Client: The target is the Phage-Barnase-EndoU-ColicinE5/D-RelE like nuclease 3 domain-containing protein from unclassified Okeania.

Target sequence: MLNTFLDFFLGNNPNLVVNAKAVHRGRSLKEELLNLLPTQKQIQEEATFDEVIKWFPEHSDHPDIDKGVVFRKPDSQGEVIIQVFLDKSDRVVRDAHGQVLGRKFVVKKIDDELLETFDNNNVIIVE

Starting nanobody, numbered sequentially: QVQLVESGGGLVQAGGSLRLSCAASGFTFRVISMRWYRQAPGKEREWVAAIWVDSGITYYADSVKGRFTISRDNAKNTVYLQMNSLKPEDTAVYYCNVLERLTTNRLKHYWGQGTQVTVSA

Predicted complex (target, then binder):
Amino acid sequence: MLNTFLDFFLGNNPNLVVNAKAVHRGRSLKEELLNLLPTQKQIQEEATFDEVIKWFPEHSDHPDIDKGVVFRKPDSQGEVIIQVFLDKSDRVVRDAHGQVLGRKFVVKKIDDELLETFDNNNVIIVE
Amino acid sequence: QVQLVESGGGLVQAGGSLRLSCAASGFTFRVISMRWYRQAPGKEREWVAAIWVDSGITYYADSVKGRFTISRDNAKNTVYLQMNSLKPEDTAVYYCNVLERLTTNRLKHYWGQGTQVTVSA
């Protein structure tokens, strides 16, 4: 299941995520989230494991939430971090207005614990 | 099966103290941190404090720093929250939380049922 999700996540060419046309078919979940979530304006110095993980319980009041997911993507200024909630069917949870329940921000680096937790997967699952 | 049981809540006057306990059992994999959260009526759940199992390093939310102390007893698999100089805004249900590492990149939060803390003016 996770490997299939990772395959979907890594879907199309990463360069297409940044400059791609709005094409619904063939786009990965990461590409959709990059387009649907606004980037927080301030680039942070560091994302720590604690700050990333504690965010989920603080924002998890939606009844359909089954798990949290953290994605990382290289960026020219460091790393893009994306945090979202998935339902039991691994679909992204949205609020009543149709907006993705999550956040996207850029950090110059991630701490050692967060890096080790990502390992080779570029994704963390929090159940 | 994992179980977390909080105790030690109650009614206390402002300026008073309480000590919460959370007895944890039934984990199959590595526990990496033990944490306290709280939720006041009509508010979102708020992180309060964390302790890392391996290093013993502790972290606190700004709102409780200097007043609350998290600690644990590895032999009893129990985490504590010593709450001093309590204020009415500390009134909430306090939840014990344990973070278990299932695999390298899969983590799981476990929650207790909560214990009520009420601080009167």

Consultant: The structures and the direction of every change in binding are computed predictions, unconfirmed by measurement.

Client: What does N105D+R106Y+L107D do to the starting design?

Consultant: It is predicted to be severely damaging, leaving no reliable binding pose. In the nanobody's CDR3 loop, N105 and L107 form backbone hydrogen bonds with target I125, and R106 makes a salt bridge to target E127. L107 also rests against target F49, I53, T117 and I124. Placing a charge in that largely nonpolar patch is probably costly, as is giving up the salt bridge.

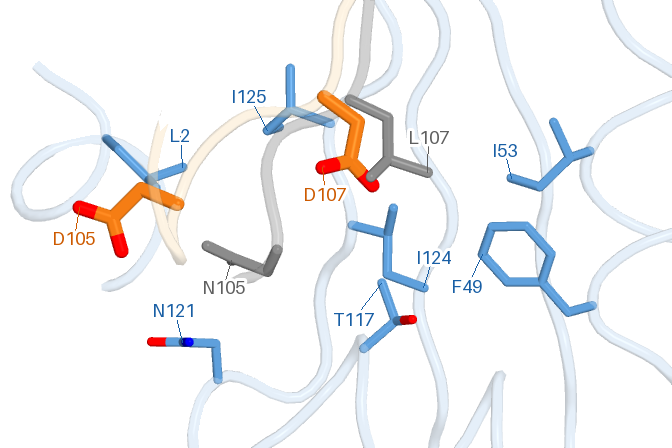
L107D and N105D overlaid on the earlier pose near target F49, I53 and N121, with old side chains gray, new ones orange and target residues blue. The close-ups each come from a single predicted structure, whose polar contacts are dashed; the discussion ignores those that don't recur across predictions.

Client: And R101K+N105Y+L107K?

Consultant: This design is far inferior by the score, and its placement is uncertain. R101, also in CDR3, normally pairs with target E113 and hydrogen-bonds to target T117. Lysine keeps the charge but may not manage both. Position 107 again brings a charge to a nonpolar surface, though the mutations cannot be judged separately.

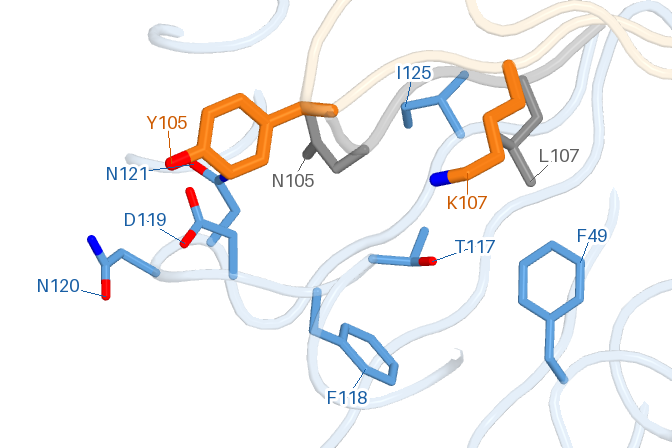
L107K and N105Y overlaid on the earlier pose near target F49, T117 and N121.

Client: How about Y59H+R101K+K108E?

Consultant: The predicted effect is strongly negative, with no dependable pose. Y59 in CDR2 only grazes target D50, so the other mutations are likelier causes. Besides replacing R101, the design turns K108, which lies against target E127, into an acid that could repel it.

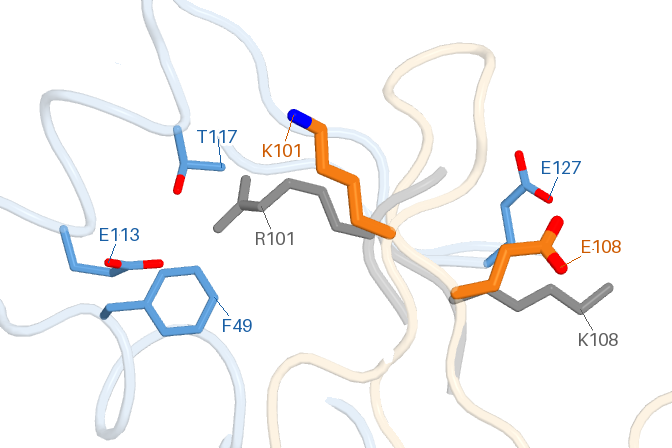
R101K and K108E overlaid on the earlier pose near target E113, T117 and E127.

Client: What happens with L99E+R101L?

Consultant: It is expected to reduce affinity sharply, and the complex cannot be modelled with confidence. Both mutations seem to mismatch their partners. L99 in CDR3 touches the ring of target F49 and becomes charged, while R101 faces target E113 and loses its charge.

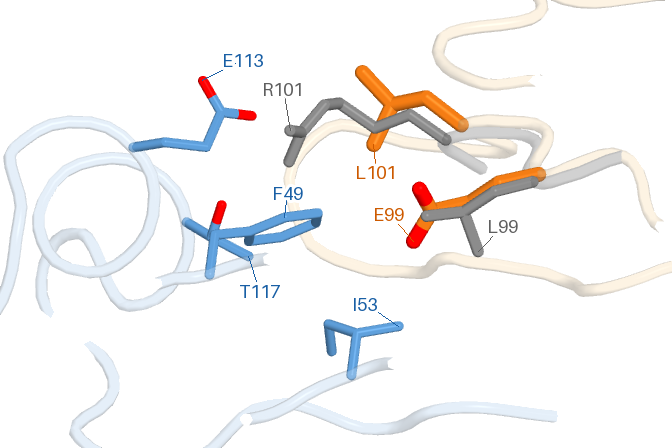
R101L and L99E overlaid on the earlier pose near target F49 and E113.

Client: What about R35I+W52Y+N105M?

Consultant: It is inferior by the score. Position 35 in CDR1 loses its salt bridge to target D50. In CDR2, W52 touched target F49, D50 and E113 and hydrogen-bonded to D50, whereas tyrosine merely leans on D50. M105 keeps the backbone bond to target I125 and adds one to T117, but loses the bond to V123. Binder H109 also leaves target P57. A new salt bridge from binder R30 to target E113 apparently does not compensate.

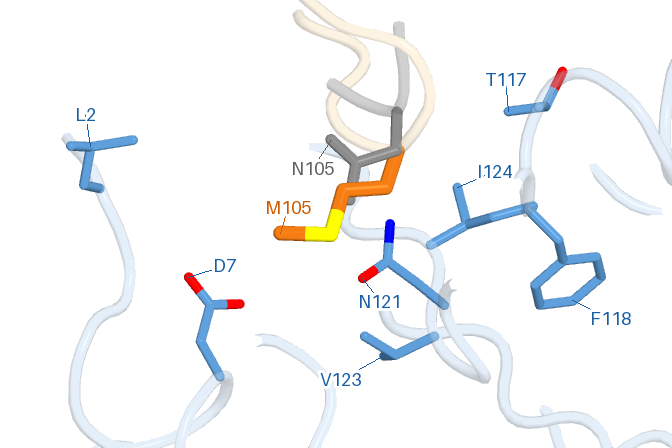
N105M near target T117, N121 and V123.

Client: And Y59D+L99K+N105W?

Consultant: That is predicted to be very damaging, and no clear pose emerges. D59 puts an acid near target D50, K99 replaces a nonpolar contact with target F49, and tryptophan adds bulk where N105 met target N121. Any of these could contribute.

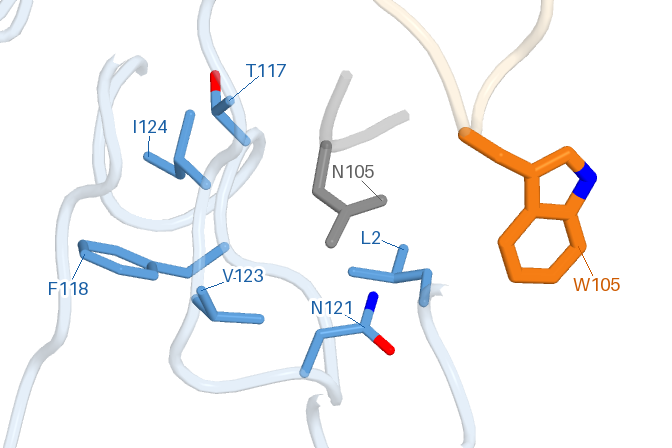
N105W overlaid on the earlier pose near target F118, N121 and V123.

Client: How does R101S+T104A+L107I fare?

Consultant: It is far inferior by the score, without a trustworthy pose. Serine is too short and uncharged to replace R101's salt bridge, and alanine trims the CDR3 residue touching target D119. Isoleucine keeps position 107 nonpolar but changes its shape, and this combination cannot show whether that alone is tolerated.

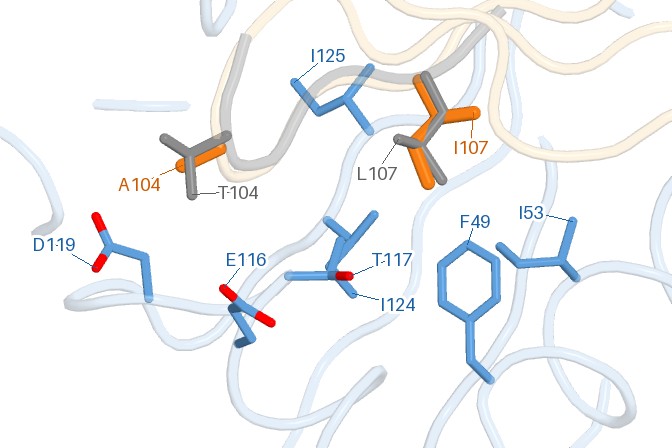
L107I and T104A near target F49, I53 and D119.

Client: What of I32V+L99Q+N105D?

Consultant: The predicted effect is heavily negative, and the binding arrangement is uncertain. I32 in CDR1 and L99 both contact target F49. Shortening one and making the other polar plausibly weakens that cluster. Aspartate at 105 also lacks the amide with which asparagine can donate a hydrogen bond to the backbone of target V123.

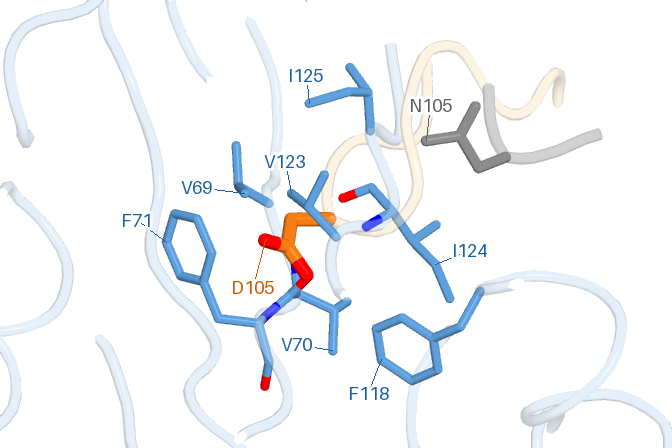
N105D overlaid on the earlier pose near target F118, V123 and I125.

Client: What does T104P+N105S+H109F give?

Consultant: It is expected to enhance affinity and becomes the baseline. P104 retains the contact with target D119 and may stiffen the loop. S105 hydrogen-bonds to the backbone of target T117 and F118 in place of V123, and keeps its backbone bond to I125. H109 touched target P57, and phenylalanine there also reaches I53 and V126 while preserving the backbone bond to E127. That wider nonpolar contact may help, although credit cannot be divided. Framework W47 loses its contact with target K54.

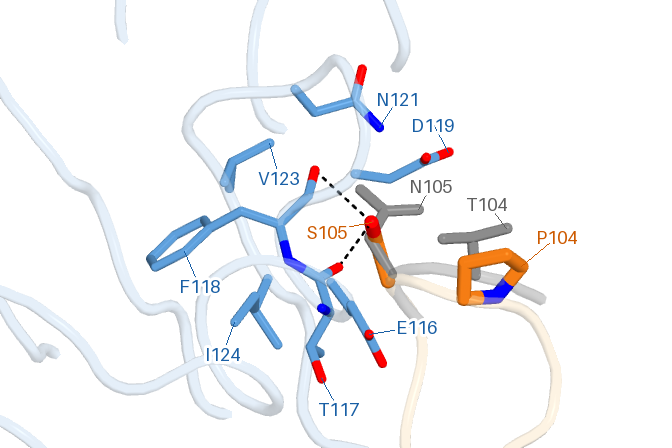
N105S and T104P near target T117, F118 and D119.

Client: On that baseline, what about R35I+L107H?

Consultant: It is predicted to be highly damaging, with no convincing pose. Isoleucine cannot keep R35's salt bridge to target D50, and histidine brings a polar ring to target F49, I53 and I124. An earlier design with R35I lost less, which casts suspicion on L107H, though the backgrounds differ.

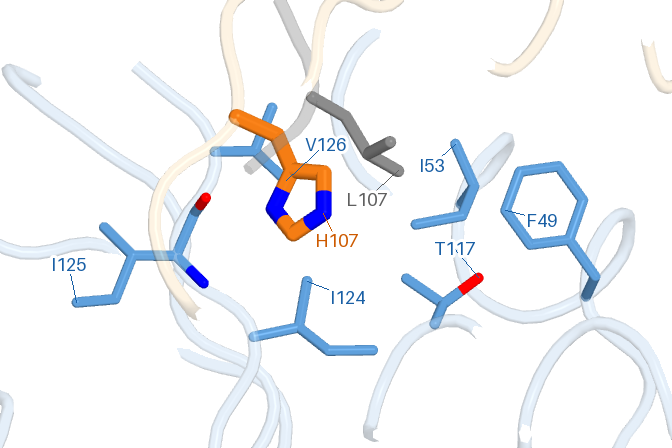
L107H near target F49, I53 and I124.

Client: And W52Y+R101I+S105Y?

Consultant: By the score it is far inferior. Y52 still touches target F49 and D50, and hydrogen-bonds to D50. I101, however, holds no lasting contact, so the links to target E113 and T117 from that position disappear. Y105 has backbone bonds to target T117 and I125 and touches N121, but lacks serine's bond to F118. The losses at 101 and 105 seem the likeliest explanation.

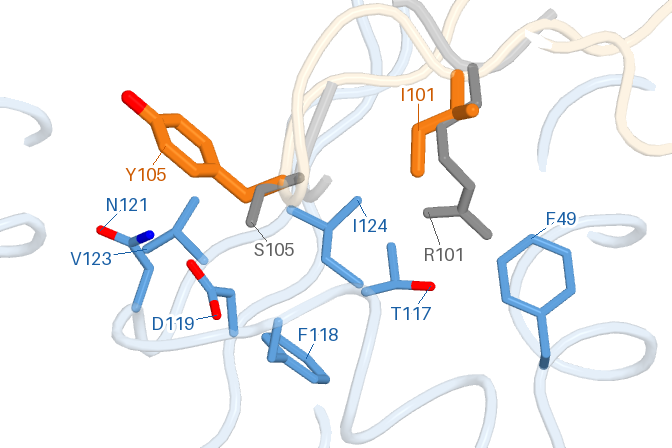
S105Y and R101I near target F49, T117 and F118.

Client: How about F29S+S33V+T103Q?

Consultant: The predicted effect is positive, and this is the new baseline. Neither the CDR1 positions 29 and 33 nor CDR3 position 103 steadily touches the target, before or after. Framework Y37 gains a contact with target E58, but the contacts do not really explain the improvement.

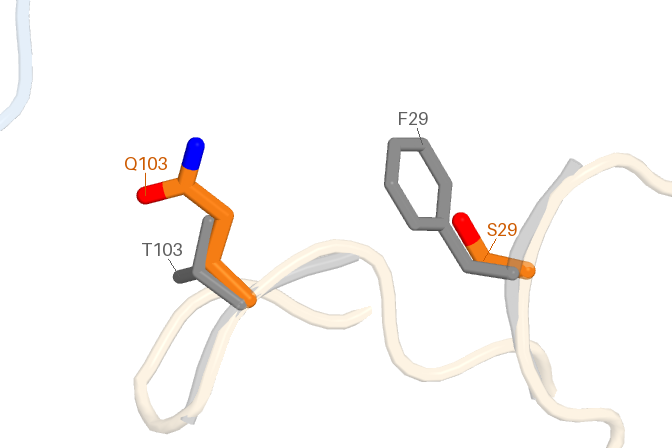
T103Q and F29S, with no target residue close enough to draw.

Client: What follows from P104N+L107Y+F109L?

Consultant: A large reduction in affinity is expected, and the pose is unresolved. Tyrosine may be too big for L107's place among target F49, I53 and I124. Leucine may cover target I53, P57 and V126 less fully than F109, and asparagine gives up proline's rigidity beside target D119.

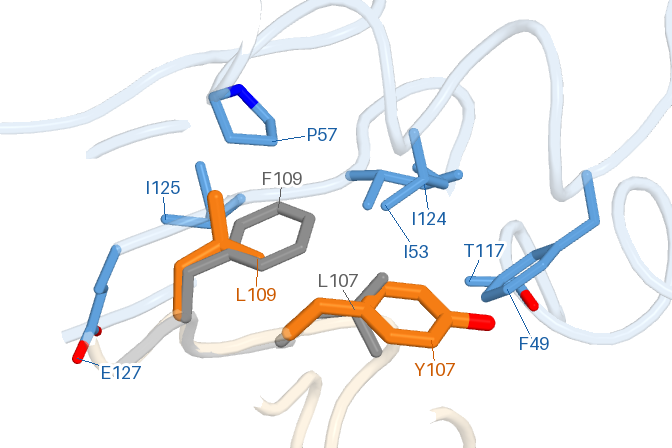
L107Y and F109L overlaid on the earlier pose near target F49, I53 and P57.

Client: And S105G+F109G?

Consultant: That pair is predicted to be severely damaging, again without a reliable pose. It strips away the hydroxyl of S105, which now bonds to target N121 as well as T117 and F118, and the ring of F109. Glycines may also loosen the stretch that pairs with the backbone of target I125 and E127.

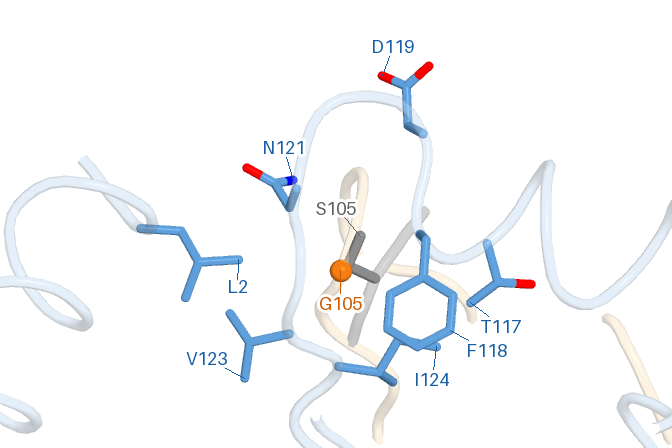
S105G near target T117, F118 and N121.

Client: What about W52N+N97I?

Consultant: The predicted effect is negative. W52 lay against target F49 and D50, whereas asparagine only brushes E113. At the base of CDR3, position 97 loses a faint contact with target P57. Binder L107 picks up target T117, but R101 loses its salt bridge to E113. Leaving that acidic area poorly partnered probably costs the most.

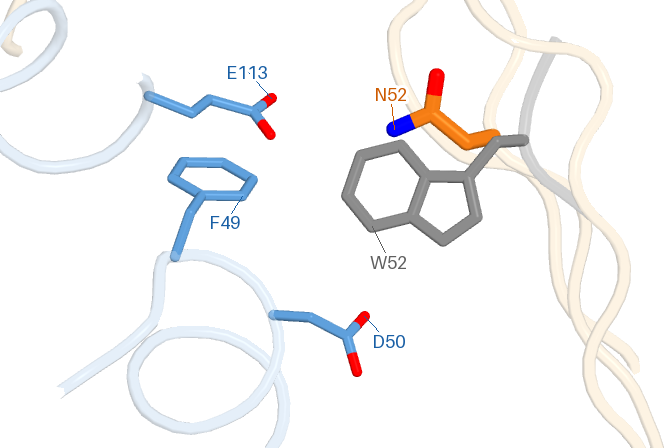
W52N near target F49, D50 and E113.

Client: And W52R+V53T?

Consultant: This design is superior by the score and replaces the baseline. R52 trades tryptophan's packing on target F49 and D50 for salt bridges to D50 and E113, which plausibly suits this acidic spot better. Binder position 53 makes no steady contact either way, though its contribution is not isolated. Binder Y37 gains a hydrogen bond to target E58. Against that, binder R35 gives up its salt bridge to target D50, and binder D54 sits near the like-charged target E113.

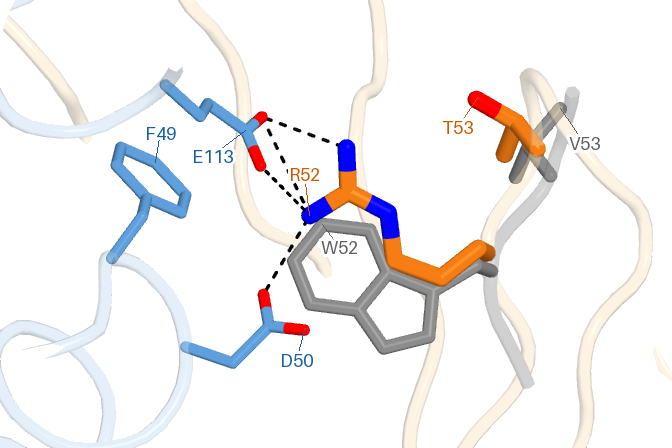
W52R and V53T near target F49, D50 and E113.

Client: Which design is best overall?

Consultant: That last one, carrying F29S+S33V+W52R+V53T+T103Q+T104P+N105S+H109F. It is far superior to the start by the score, and its interface is predicted with confidence.

Final sequence: QVQLVESGGGLVQAGGSLRLSCAASGFTSRVIVMRWYRQAPGKEREWVAAIRTDSGITYYADSVKGRFTISRDNAKNTVYLQMNSLKPEDTAVYYCNVLERLQPSRLKFYWGQGTQVTVSA

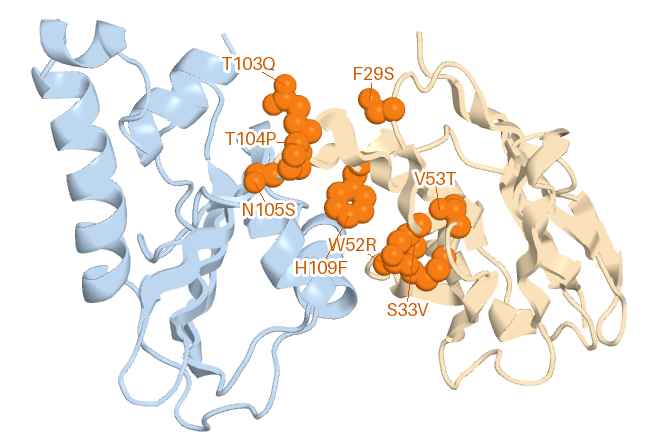
The whole final complex, with the target pale blue, the binder pale orange and side chains that differ from the start as orange spheres.

Client: So what does this target want from a binder?

Consultant: The predictions favor a CDR3 whose backbone at 105, 107 and 109 pairs with target I125 and E127. They favor nonpolar side chains over target F49, I53, P57, I124 and V126, supplied by binder I32, L99, L107, F109 and W111. Around these, arginines at 52, 101 and 106 meet target D50, E113 and E127. A small hydroxyl at 105 suits the backbone of target T117 and F118, with proline at 104 beside D119.

They disfavor charged or polar residues at 99 and 107, an acid at 108, and glycines at 105 and 109. Every design replacing R101 or L107 is far inferior by the score. Because mutations always came in combination, these preferences remain inferences.